The starting design is a 93-residue minibinder that rests a sheet, its loops and one helix against its target, a DUF2750 domain-containing protein from Capnocytophaga.

Target sequence: MQQELLDSYYHFIREVVTTQTVYCLRDVQSEYVAACTSNDFVSQDQEEEVGVFVFWSEKEAAEACQKEEWEEYKVDEIPLSEFMEEWCLDMYQDDIVAGINFSSDLYGYEESALELLKTLIDEVEVQRVSLSFNSFTSLDDLKEYVKENEIE

Starting design: SRVIELALPDGFVASIEEAPGNPDLYLVRVRGEDAPRLREVVARLVEELEGEGAEVEVARGMYGLRVYVRIDVEDPMEFIERKLRRVAEEVLQ

In silico complex, binder last:
Amino acid sequence: MQQELLDSYYHFIREVVTTQTVYCLRDVQSEYVAACTSNDFVSQDQEEEVGVFVFWSEKEAAEACQKEEWEEYKVDEIPLSEFMEEWCLDMYQDDIVAGINFSSDLYGYEESALELLKTLIDEVEVQRVSLSFNSFTSLDDLKEYVKENEIE
Amino acid sequence: SRVIELALPDGFVASIEEAPGNPDLYLVRVRGEDAPRLREVVARLVEELEGEGAEVEVARGMYGLRVYVRIDVEDPMEFIERKLRRVAEEVLQ
């Protein structure tokens, strides 16, 4: 069970770097992305719930989750470079956890947004993929920025 | 780095800042609960900025819209702020 979630997580990592595309579900009326409460993360005093934003490596996997509270949500695409330089950092700043490749049971692996970003950077380097960023001048620039935030 | 934060009509909010890794690029974030009006504010802002020679790109973020702006003017952040406030007043009021 835990290994299956980890396998799905690392599938996400490899696949999104290969395709340079991340999928989410978005409510077109509110612009909100699919969110839920964390099963694995709690506040330090255990009285506040931790929010999760959910992402998929394949469009069909996201479509399988268009049910229950997300039934009316639509699949949206996020370029990998934007996901790395904007989404992951914004989520980290707002203490939002990433839910990765949730199954149709609306459950899956959860990870710190900063750890997810570090893992994506490593995979981009392994695959030698070229990315263009808007907010950062290069992958190395982003990588150095992340190193400054590792002490958390 | 400098950040300009704006309160706009009807509970809309925005911010303008220099991109952290790219000092010639300005990042505008606009957020509001009414997505059609949010899109209209941003569309008009883009038209205004492109009319002034800006290079503009729009992306959908986790809370609203992001607008990336490159423009060759004196004090780009103040320039963008003035355009955004005017457009927002026209669309949201």

The binder's M62 sits on a loop against the target's F53, W87, D90 and M91, while neighboring Y63 hydrogen bonds to the target's D94. From the binder's sheet, R29, R66 and Y68 meet an acidic patch formed by the target's E82, E86 and D90. To one side, binder residues 19 to 22 follow the target loop around S135.

All structures and binding effects here are computed rather than measured, so they may be mistaken. Each candidate is made from, and compared with, the best design so far, called the template.

## Candidate 1: position 25

What does L to T at position 25, in a binder loop, do?

Result: Predicted affinity is essentially unchanged, and the template stays. Leucine packs on the target's N134, which the shorter threonine only grazes. The binder's R29 also loses its salt bridge to the target's E86, so neither contact seems essential.

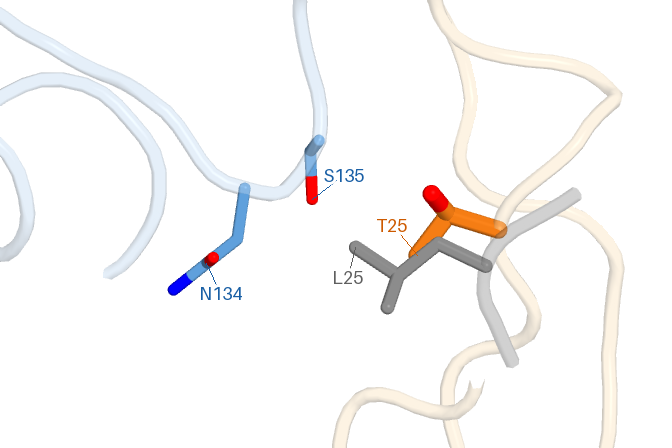
L to T at position 25 near the target's N134 and S135, with the old side chain gray, the new one orange and target residues blue. The close-ups each come from a single predicted structure, whose polar contacts are dashed; the text goes by what most predictions agree on, which may be fewer bonds.

## Candidate 2: positions 29 and 66

How does the binder's sheet take R to E at position 29 with R to Y at position 66?

Result: Computed binding goes down, and both are dropped. E29 makes no lasting contact. Y66 lies against the target's E86 and hydrogen bonds to D90, but gives up arginine's salt bridges to E82, E86 and D90. Removing positive charge opposite an acidic patch probably hurts, though the two effects cannot be separated.

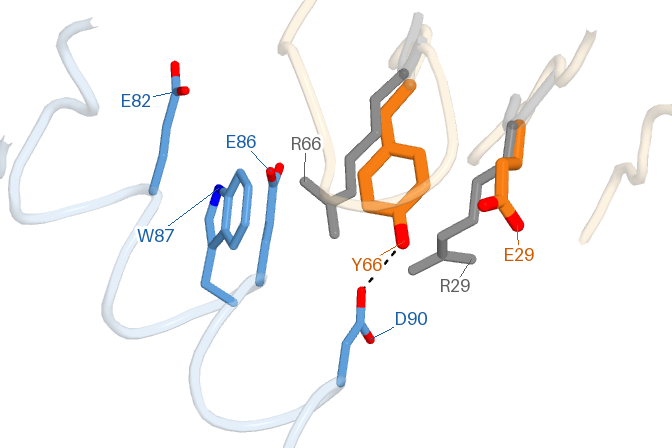
R to E at position 29 and R to Y at position 66, with the target's E82, E86, W87 and D90.

## Candidate 3: positions 33, 39 and 68

What about E to Y at position 33, R to Y at position 39 and Y to K at position 68?

Result: The candidate scores level with the template and is not kept. Y33 gains packing on the target's Y32, and Y39 trades a salt bridge with the target's E31 for a hydrogen bond and packing. K68 forms a salt bridge to the target's E86 but leaves N134. Gains and losses may cancel.

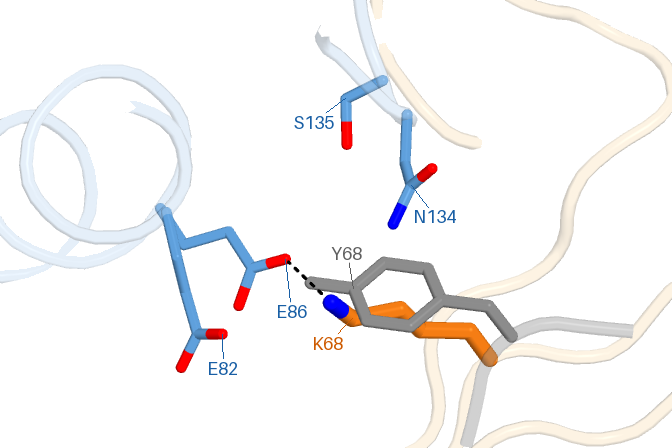
Y to K at position 68, with the target's E82, E86, N134 and S135.

## Candidate 4: position 39

What follows from R to E at position 39, in the binder's first helix?

Result: Computed binding holds steady, and the template remains. A salt bridge with the target's E31 becomes a meeting of like charges, and some contacts with its N134 and S135 disappear. The contacts do not explain this tolerance.

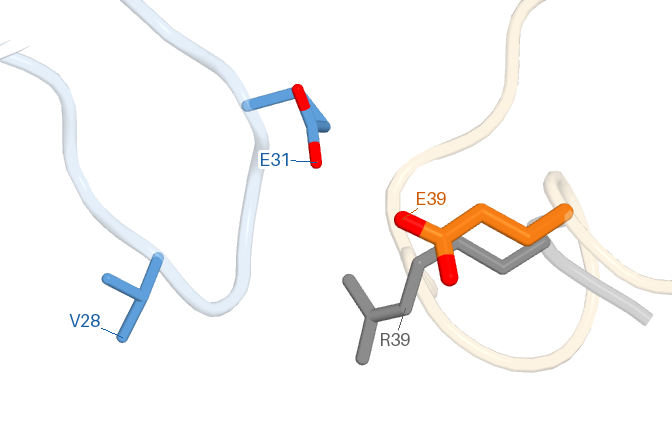
R to E at position 39, with the target's V28 and E31.

## Candidate 5: positions 25 and 62

How do two loop substitutions fare, L to F at position 25 and M to L at position 62?

Result: Predicted affinity decreases sharply, and the pair is discarded. The original residues touch the target at N134 and around W87, respectively. The new complex cannot be modelled reliably, so there are no contacts to compare, and either substitution could be responsible.

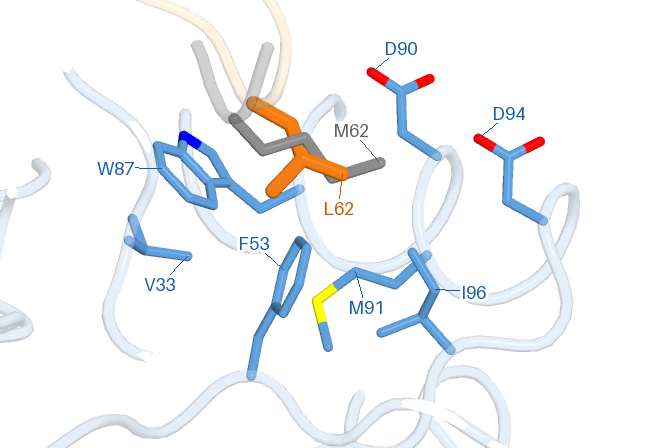
M to L at position 62, with target residues including F53, W87 and M91.

## Candidate 6: positions 27 and 62

And L to R at position 27, on a strand, with M to I at position 62?

Result: This candidate scores below the template, which stays. Position 27 goes from brushing the target to having no stable contact. I62 keeps the target's F53, W87 and M91 but loses D90. Its branched shape may fit less well than flexible methionine, although R27 could also contribute.

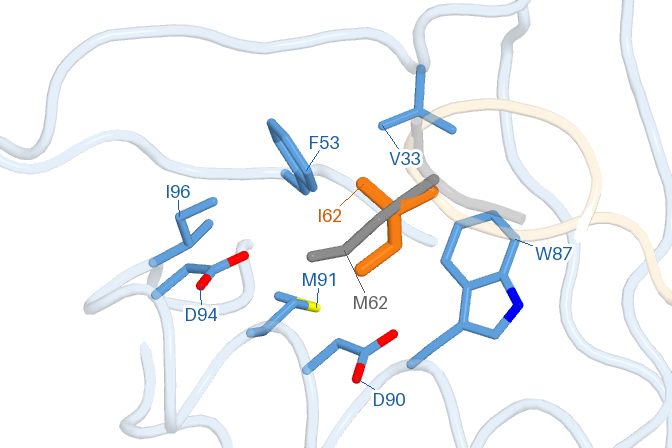
M to I at position 62, with target residues including F53, W87, D90 and M91.

## Candidate 7: position 68

What happens with Y to R at position 68, in the binder's sheet?

Result: Predicted affinity increases, making this the new template. Tyrosine offers one hydrogen bond to the target's E86, whereas arginine forms salt bridges with both E82 and E86 and still packs on N134. Its broad, charged tip probably suits the paired acids. The lysine in candidate 3 bridges only to E86.

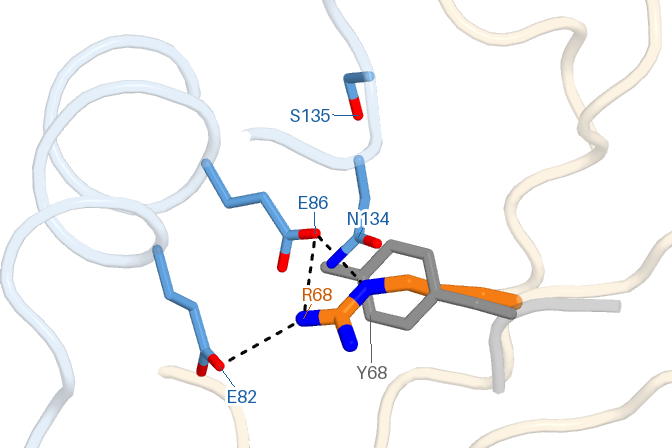
Y to R at position 68, with the target's E82, E86, N134 and S135.

## Candidate 8: positions 19, 63 and 68

What comes of A to L at position 19, Y to W at position 63 and R to T at position 68?

Result: Computed binding goes down steeply, and none is retained. The binder shifts, with position 19 moving from the target's S135 to N134. W63 keeps tyrosine's contacts with the target's F53 and D94 and adds I96, but T68 makes no dependable contact. Losing arginine's salt bridges is a likely cause, though not an isolated one.

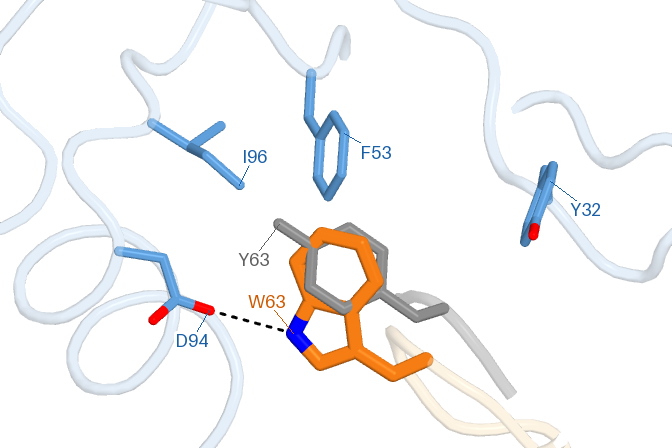
Y to W at position 63, with the target's Y32, F53, D94 and I96.

## Candidate 9: position 62

How does M to A at position 62 compare?

Result: It scores about the same, so methionine stays. Alanine still touches the target's F53 and W87 but loses D90 and M91. A new backbone hydrogen bond to the target's V33 may compensate.

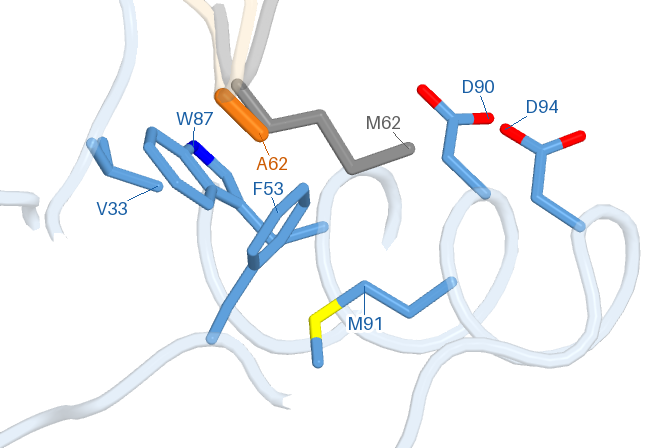
M to A at position 62, with target residues including V33, F53 and W87.

## Candidate 10: position 62

And M to T at position 62?

Result: The candidate scores far below the template and is set aside. Threonine packs on the target's F53 and W87 and hydrogen bonds to D90, but loses M91. Since alanine is tolerated, small size is an unlikely explanation. A polar, branched side chain may be awkward in this largely hydrophobic spot.

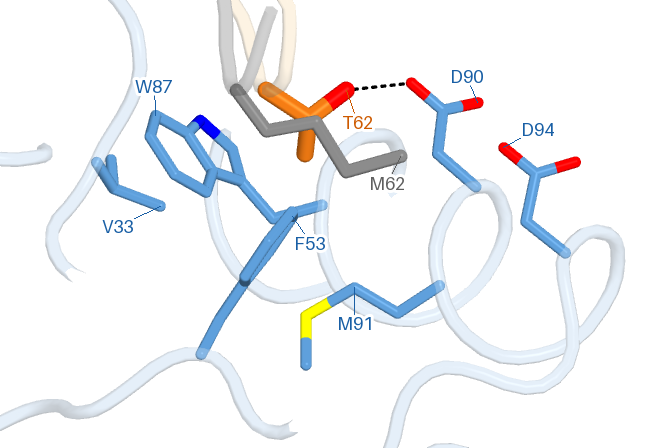
M to T at position 62, with target residues including F53, W87, D90 and M91.

## Candidate 11: position 35

What is the effect of A to Y at position 35, in the binder's first helix?

Result: Predicted affinity decreases, and alanine is retained. A35 nestles against the target's Q29 and S30, with a backbone hydrogen bond to Q29. Tyrosine lies on the target's S30 and E31 instead and loses that bond, perhaps because its bulk prevents a close approach.

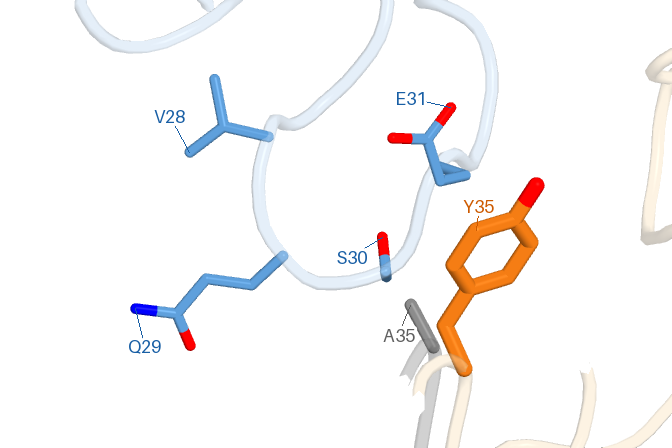
A to Y at position 35, with the target's V28, Q29, S30 and E31.

## Candidate 12: positions 18 and 63

What do E to Q at position 18, on a strand, and Y to K at position 63 do together?

Result: Computed binding goes up, and both enter the template. K63 turns the hydrogen bond with the target's D94 into a salt bridge and packs on Y32 as well as F53. The binder's M62 gains a backbone hydrogen bond to the target's V33. Lysine looks the likelier contributor, but position 18, despite making no regular contact, also sheds a negative charge.

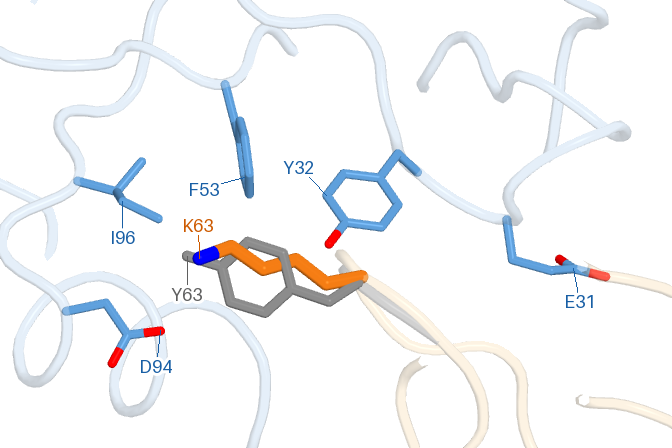
Y to K at position 63, with target residues including Y32, F53 and D94.

## Candidate 13: position 77

Does M to Q at position 77, in the binder's second helix, matter?

Result: Predicted affinity barely moves, and the template stands. This fits a position where neither residue engages the target.

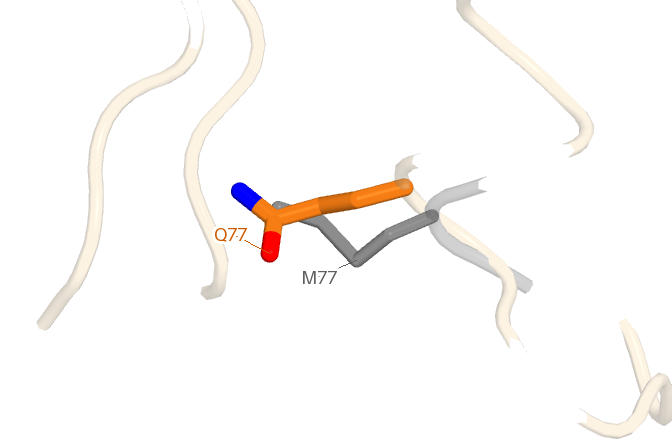
M to Q at position 77, with no target residue close enough to draw.

## Candidate 14: position 63

How about K to P at position 63?

Result: Computed binding goes down a long way, so lysine remains. Proline touches the target's Y32 but loses F53 and the D94 salt bridge. Backbone hydrogen bonds to the target's V33 and Q29 also vanish, suggesting that the rigid ring disturbs how the binder sits.

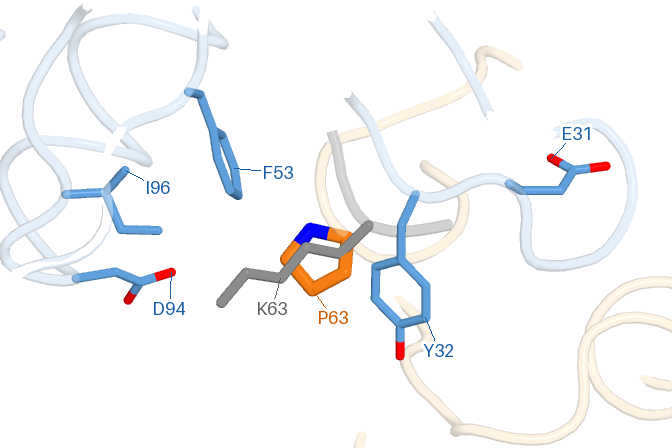
K to P at position 63, with target residues including Y32, F53 and D94.

## Candidate 15: positions 27, 29 and 36

What happens with L to I at position 27, R to K at position 29 and P to E at position 36?

Result: The candidate scores above the template and replaces it. Position 27 still only skims the target. K29 keeps the salt bridge that R29 now makes with the target's D90, and position 36, in the first helix, has no persistent contact either way. These similar contacts leave the gain unexplained.

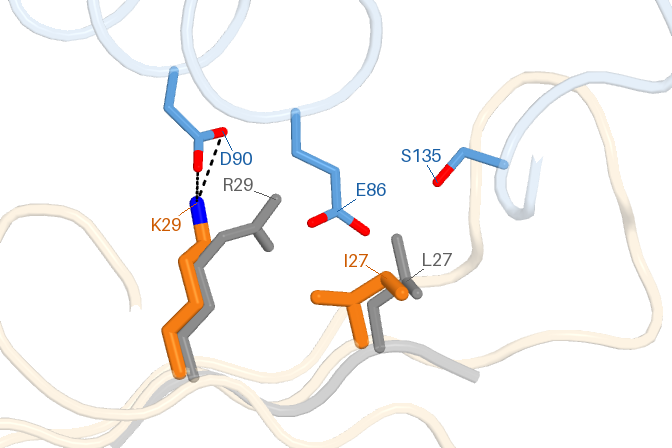
L to I at position 27 and R to K at position 29, with the target's E86, D90 and S135.

## Candidate 16: position 41

What does V to I at position 41, in the binder's first helix, change?

Result: Computed binding stays about level, and valine is kept. Neither residue holds a contact with the target. Elsewhere, the binder's N22 stops packing on the target's S135, at no evident cost.

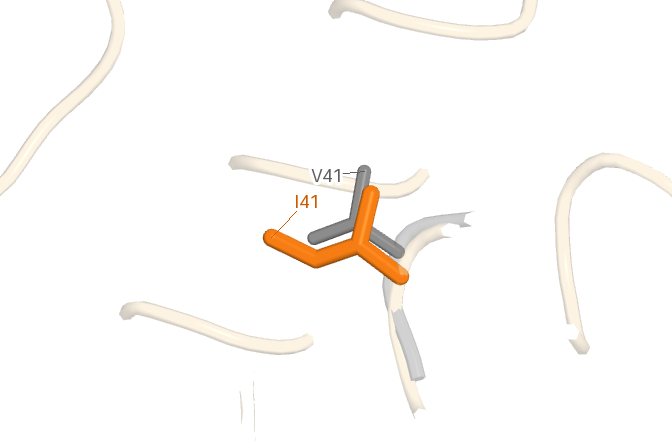
V to I at position 41, with no target residue close enough to draw.

## What this target wants

The best design is candidate 15, which scores far above the start and has a confidently predicted interface. It carries Q18, I27, K29, E36, K63 and R68.

Final design: SRVIELALPDGFVASIEQAPGNPDLYIVKVRGEDAERLREVVARLVEELEGEGAEVEVARGMKGLRVRVRIDVEDPMEFIERKLRRVAEEVLQ

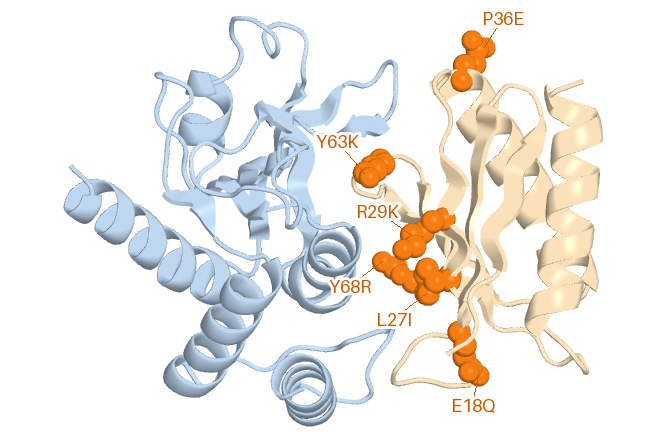
The final complex, with the target pale blue, the binder pale orange and side chains that differ from the start as orange spheres.

The predictions favor positive side chains facing the target's acidic helical surface. The binder's R68 pairs with E82 and E86, R66 with E86 and D90, K29 with D90, and K63 with D94. Only R68's benefit is shown by a single substitution. Charge seems less important at binder position 39, where reversal is tolerated.

Against the target's F53 and W87, the predictions favor an unbranched, nonpolar residue at binder position 62, either methionine or alanine. Threonine is costly there, and leucine and isoleucine appear only in lower-scoring pairs. Small A35 suits the close approach to the target's Q29, while binder residues 19 to 22 continue to hold the target's S135 loop. The main things to avoid are bulk at position 35, proline at position 63 and stripping positive charge from the sheet opposite the acidic patch.